Q: The target is bacterial cold shock protein 1: MKGKVKWFNKNKGYGFIITEDNKEYFVHWKSIVTNSPRELKVLEQDELVTFDLMETDKGIQAINIIRVNP

The starting design is an 86-residue minibinder: SEELKEEIEAAEDFLERVKRGDASKEQVIAFARMPFDSPKVRKLTKIYEKRLKKLEDPEAIKQLAIEYLEKIIAILREELEEEENQ

Structure prediction before any mutation:
């Protein structure tokens, strides 16, 4: 899926992405894919990302969040 | 646990955003769908999500979101304290 970062709090490691249908999804920093373990798992406001949705009995979460142009 | 601490910090930060009017109804619902490990939080969340979805008045939504977040923060803090005392 494609989305845009609404905002991301770098200090608390969470934020939201919005899709073309105006749905918003919670982002946890652990779900951000980086090129190395030393790279910070953070996002920038208005940045384009791709991601998958994982549906569980506990809820829906965004996973495999990849920055399009880091 | 590290997960509880992170959930509390995120919830506290998000509560402040809600109080100052920087959170949408959609963001509150998206936050509520986070996979909380606490069964108490998940049970409370189901009740509040249903109530939030029915509201259209922004002030009612804001007040209900504040109430929800304060309650889950209290639950999570109590569970963290229990964890650390074992």
């Amino acid at each position: 899926m494609k989305g845009k970062v609404k905002w991301f709090n770098k200090n608390k490691g969470y934020g939201f992405i919005i899709t073309e249908d105006n749905k918003e999804y919670f982002v946890h920093w652990k779900s951000i894919v980086t090129n190395s373990p030393r790279e910070l798992k953070v996002l920038e406001q208005d940045e384009l990302v791709t991601f998958d949705l994982m549906e569980t009995d506990k809820g829906i979460q965004a996973i495999n969040i990849i920055r399009v142009n880091p | 646990s590290e997960e509880l601490k992170e959930e509390i910090e995120a919830a506290e930060d998000f509560l402040e955003r809600v109080k100052r009017g920087d959170a949408s109804k959609e963001q509150v619902i998206a936050f509520a769908r986070m996979p909380f490990d606490s069964p108490k939080v998940r049970k409370l969340t189901k009740i509040y999500e249903k109530r939030l979805k029915k509201l259209e008045d922004p002030e009612a939504i804001k007040q209900l979101a504040i109430e929800y977040l304060e309650k889950i923060i209290a639950i999570l803090r109590e569970e963290l304290e229990e964890e650390e005392n074992q």

Where do they meet?

A: The structures and outcomes here are all computed, and none of these binders has been made or measured. The binder covers a strand surface bearing the target's aromatic Trp7, Tyr14, Phe16 and Phe26, using residues such as Phe14 in its first helix and Phe31 in its second. The loop after that helix reaches target Lys58.

Q: What does p.Met34Ser do in that binder loop?

A: It is expected to enhance affinity, and this candidate becomes the current lead. Serine rests against target Phe26, as methionine does, so the contacts don't explain the gain. A small side chain may simply fit the loop better.

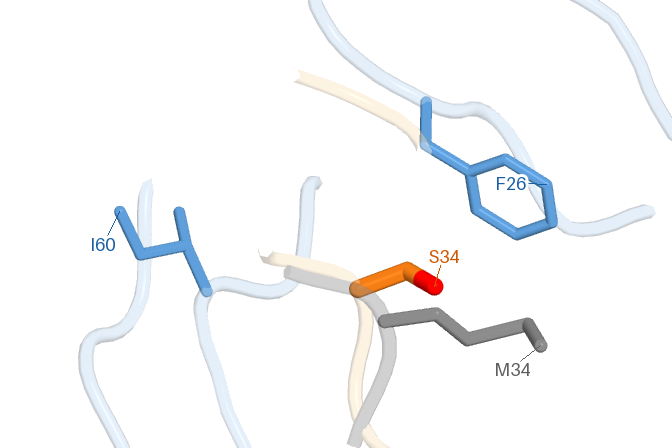
The p.Met34Ser substitution, with the old side chain gray, the new one orange, and target Phe26 and Ile60 blue. The close-ups each come from a single predicted structure, whose polar contacts are dashed; the text goes by what most predictions agree on, which may be fewer bonds.

Q: And p.Glu9Tyr, in the first helix?

A: Predicted binding is far weaker, so it is dropped. The glutamate forms a salt bridge with target Lys12, whereas tyrosine finds no lasting partner. Losing that charge pair is the likely cost.

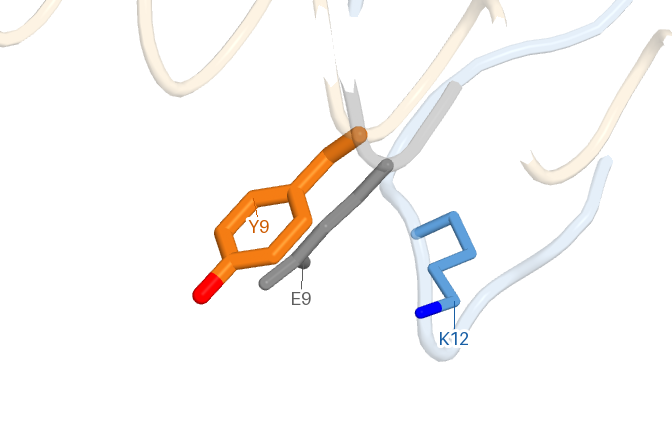
The p.Glu9Tyr substitution beside target Lys12.

Q: How does p.Ala30Val fare in the second helix?

A: It is predicted to be very harmful, and alanine stays. Valine keeps alanine's contacts with target Phe16 and Tyr25 and adds Phe26. Other binder residues gain some packing too, but hydrogen bonds from binder Ser24 to target Glu24 and binder Gln27 to target Trp7 disappear, and binder Pro35 leaves target Gln61. The branched side chain probably shifts how the helix sits.

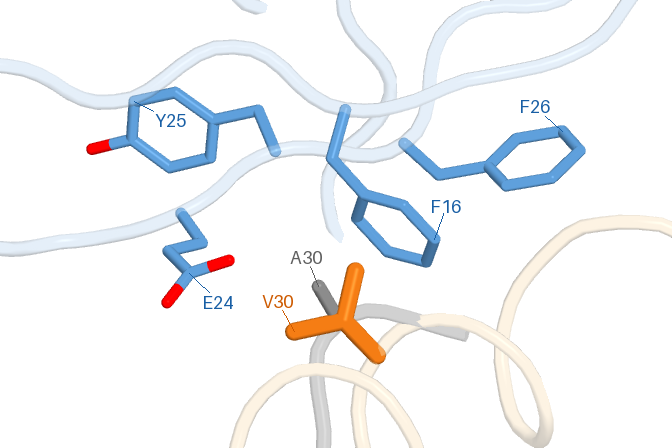
The p.Ala30Val substitution with target Phe16, Glu24, Tyr25 and Phe26.

Q: What about p.Glu26Pro, early in that helix?

A: Predicted binding is essentially unchanged, so the current lead stands. Either residue lies against target Glu24. Proline is often tolerated in a helix's first turn, which may apply here.

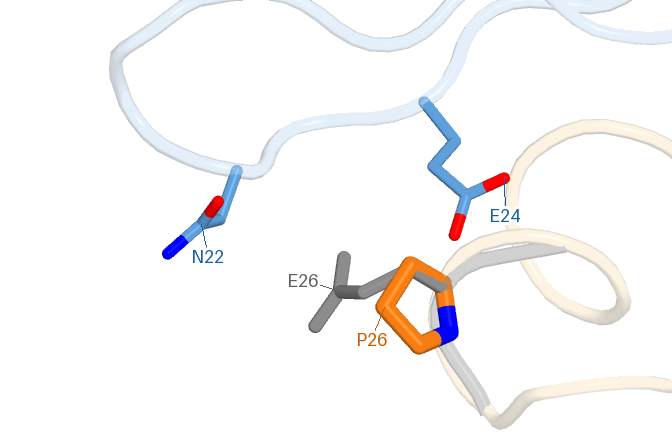
The p.Glu26Pro substitution near target Asn22 and Glu24.

Q: What comes of p.Ala10Ile in the first helix?

A: Predicted binding is stronger, and isoleucine joins Ser34 in the current lead. Alanine touches only target Tyr14, while isoleucine also reaches Phe26, plausibly filling hydrophobic space between the rings. Binder Glu6 also gains packing against target His28 and a hydrogen bond to target Trp29.

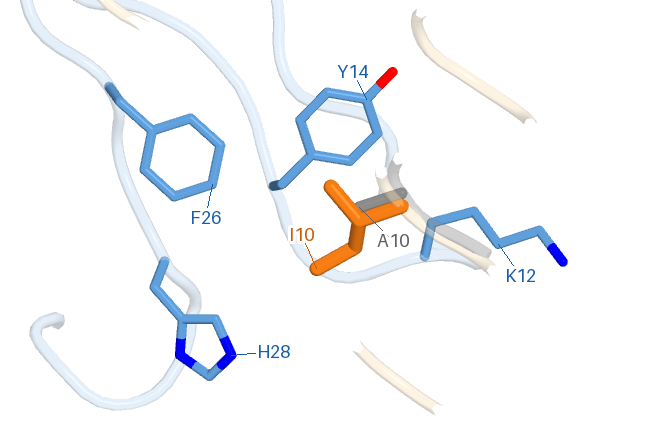
The p.Ala10Ile substitution among target Lys12, Tyr14, Phe26 and His28.

Q: And p.Arg17Glu, further along that helix?

A: This is expected to reduce affinity, so arginine is retained. Both side chains lean on target Trp7, so the contacts alone give no reason. One inference is that the electron-rich indole ring prefers a positive neighbor to a negative one.

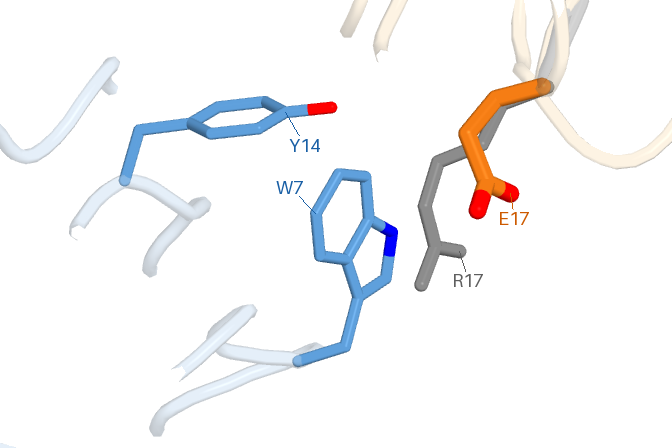
The p.Arg17Glu substitution with target Trp7 and Tyr14.

Q: How does p.Gln27Gly in the second helix compare?

A: It is inferior by the score and is set aside. Glutamine hydrogen-bonds to target Trp7 and Glu24 and presses against Phe16 and Glu24; glycine only grazes the latter pair. Binder Ala30 picks up contact with target Glu24, apparently too little to replace the missing side chain. Glycine may also loosen the helix.

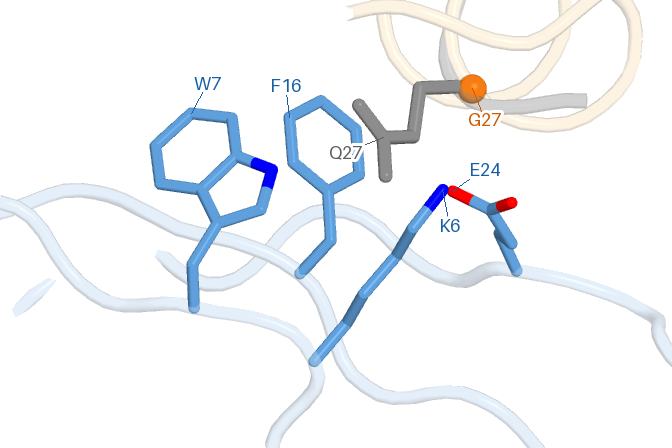
The p.Gln27Gly substitution with target Lys6, Trp7, Phe16 and Glu24.

Q: What happens with p.Phe36Trp, in the loop after the second helix?

A: Predicted binding is improved, and the current lead now carries Ile10, Ser34 and Trp36. Phenylalanine hardly meets target Lys58, whereas tryptophan's backbone hydrogen-bonds to that lysine's backbone. Binder Pro35 also gains contact with target Ile60. Since the new bond is between main chains, the ring probably helps indirectly, by positioning the loop.

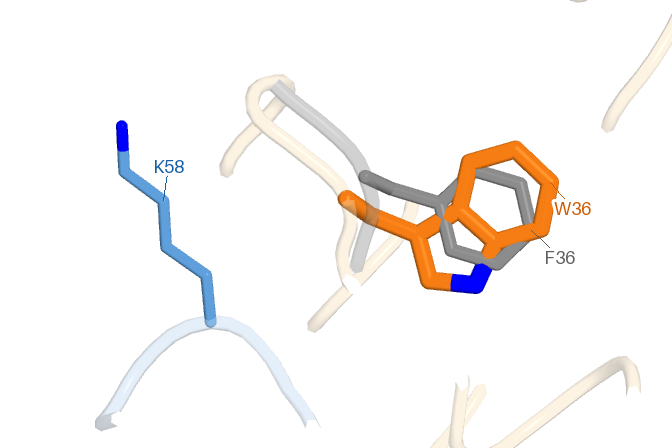
The p.Phe36Trp substitution beside target Lys58.

Q: Back in the second helix, what about p.Glu26Leu?

A: It makes no real difference to predicted binding and isn't adopted. Leucine keeps the contact with target Glu24 while removing a negative charge close to it, which suggests that the repulsion costs little.

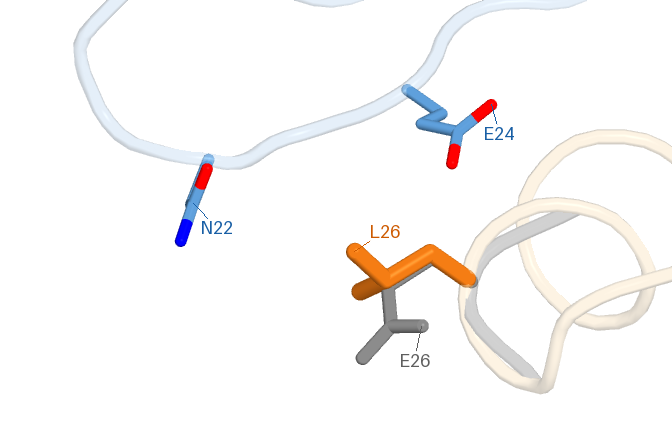
The p.Glu26Leu substitution near target Asn22 and Glu24.

Q: And p.Arg20Lys, in the first helix?

A: It is predicted to be harmless but offers no gain, so arginine remains. Neither side chain holds a stable contact with the target, and the charge is conserved.

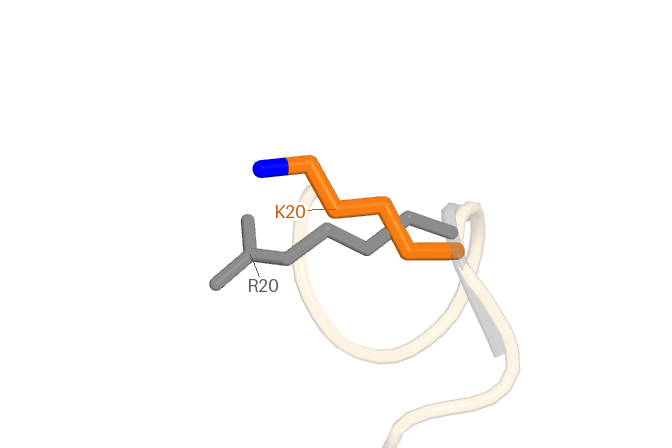
The p.Arg20Lys substitution, with no target residue near enough to draw.

Q: What does p.Glu6Ser do near that helix's start?

A: Predicted binding stays about level, and the current lead is kept. Glutamate hydrogen-bonds to target His28 and Trp29, while serine has no persistent contact. Those bonds therefore seem dispensable, which suggests that binder Ile10 helps mainly through its own packing.

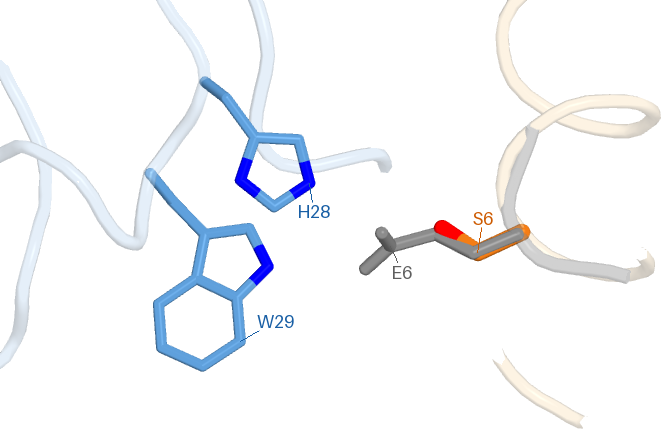
The p.Glu6Ser substitution with target His28 and Trp29.

Q: How about p.Arg33Glu, at the end of the second helix?

A: Expected affinity is much the same, and the substitution isn't carried forward. Both residues sit against target Ile60 and share a main-chain hydrogen bond with it, which needs no particular side-chain charge. Binder Pro35 adds contact with target Gly59, to no evident benefit.

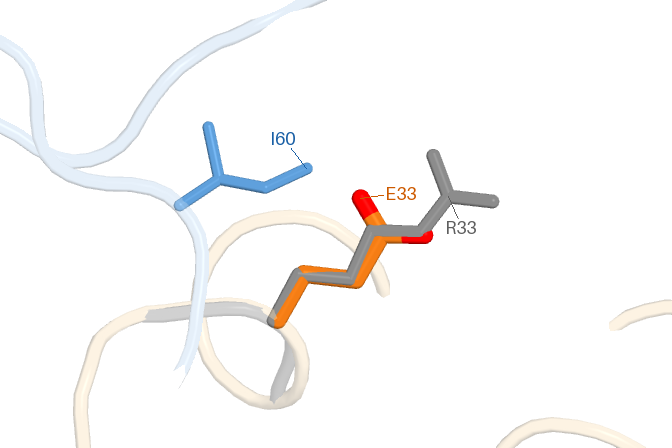
The p.Arg33Glu substitution beside target Ile60.

Q: What is the result of p.Gln27Met in the same helix?

A: This candidate roughly ties with the current lead by the score, so glutamine stays. Methionine gives up the hydrogen bonds to target Trp7 and Glu24 but lies against Lys6, Trp7 and Phe16. Taken with the glycine result, this suggests that a long, helix-friendly side chain can serve here with or without hydrogen bonds.

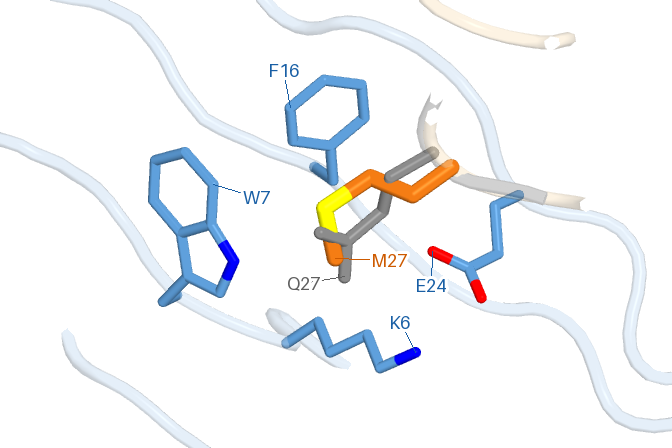
The p.Gln27Met substitution among target Lys6, Trp7, Phe16 and Glu24.

Q: And p.Arg42His, in the third helix?

A: Predicted binding is reduced, and histidine is not kept. It touches target Lys58 just as arginine does, but binder Trp36 loses its backbone bond to that lysine. Packing also lapses between binder Arg33 and target Ile60, and between binder Glu6 and target His28. The longer arginine may help hold the neighboring loop in place.

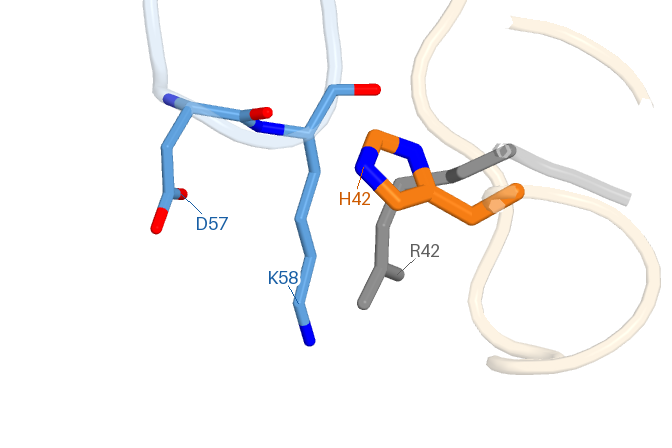
The p.Arg42His substitution with target Asp57 and Lys58.

Q: Within that loop, what does p.Pro35Thr do?

A: It is predicted to be neutral, leaving the current lead as it is. Proline contacts target Lys58, Ile60 and Gln61, and threonine keeps only Lys58, so proline's wider contact appears to add little.

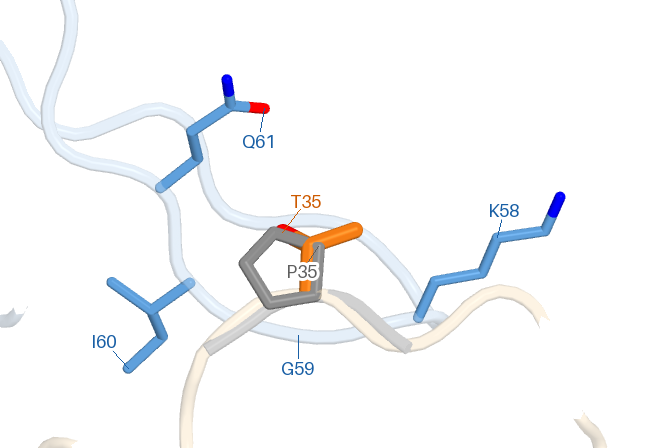
The p.Pro35Thr substitution with target Lys58, Gly59, Ile60 and Gln61.

Q: And p.Glu6Asp, in the first helix?

A: Predicted binding is about unchanged, so glutamate stays. The shorter aspartate keeps the hydrogen bond to target His28 but loses the packing there and the bond to target Trp29. As with serine, the position looks tolerant.

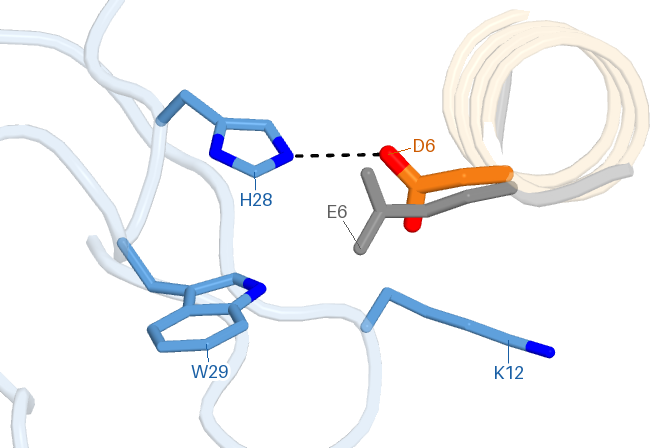
The p.Glu6Asp substitution near target Lys12, His28 and Trp29.

Q: Which design is best overall?

A: The one carrying p.Ala10Ile/p.Met34Ser/p.Phe36Trp. Its predicted binding is far stronger than the starting design's, and its interface is modelled with confidence.

Its sequence is: SEELKEEIEIAEDFLERVKRGDASKEQVIAFARSPWDSPKVRKLTKIYEKRLKKLEDPEAIKQLAIEYLEKIIAILREELEEEENQ

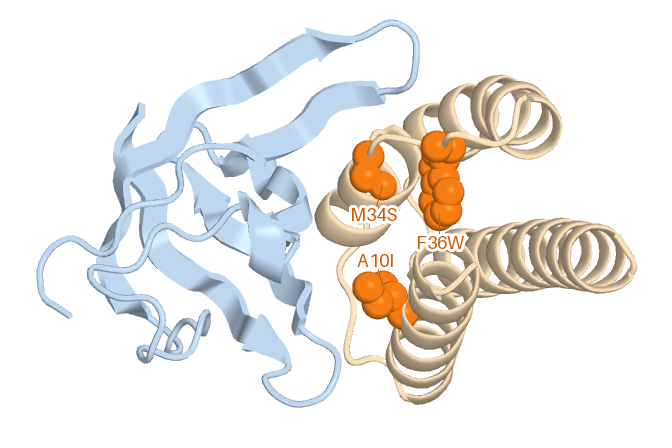
The whole final complex, with the target pale blue, the binder pale orange, and the side chains of p.Ala10Ile/p.Met34Ser/p.Phe36Trp as orange spheres.

Q: So what does this target want from a binder?

A: The predictions favor well-fitted cover for its aromatic surface. On the binder, that means a larger hydrophobe such as Ile10 between target Tyr14 and Phe26, small residues at 30 and 34, and a long side chain such as glutamine or methionine at 27. Binder Phe14 and Phe31 also meet the rings, Asp13 hydrogen-bonds to target Asn9 and Tyr14, and binder Asp37 pairs with target Lys58, though no candidate tests these positions.

Around that core, the predictions favor binder Glu9 opposite target Lys12, binder Arg17 on target Trp7, and binder Trp36 and Arg42 near target Lys58. Binder positions 6, 20, 26, 33 and 35 tolerate the substitutions tried. The choices to avoid are tyrosine at 9 and valine at 30 above all, then glutamate at 17, glycine at 27 and histidine at 42.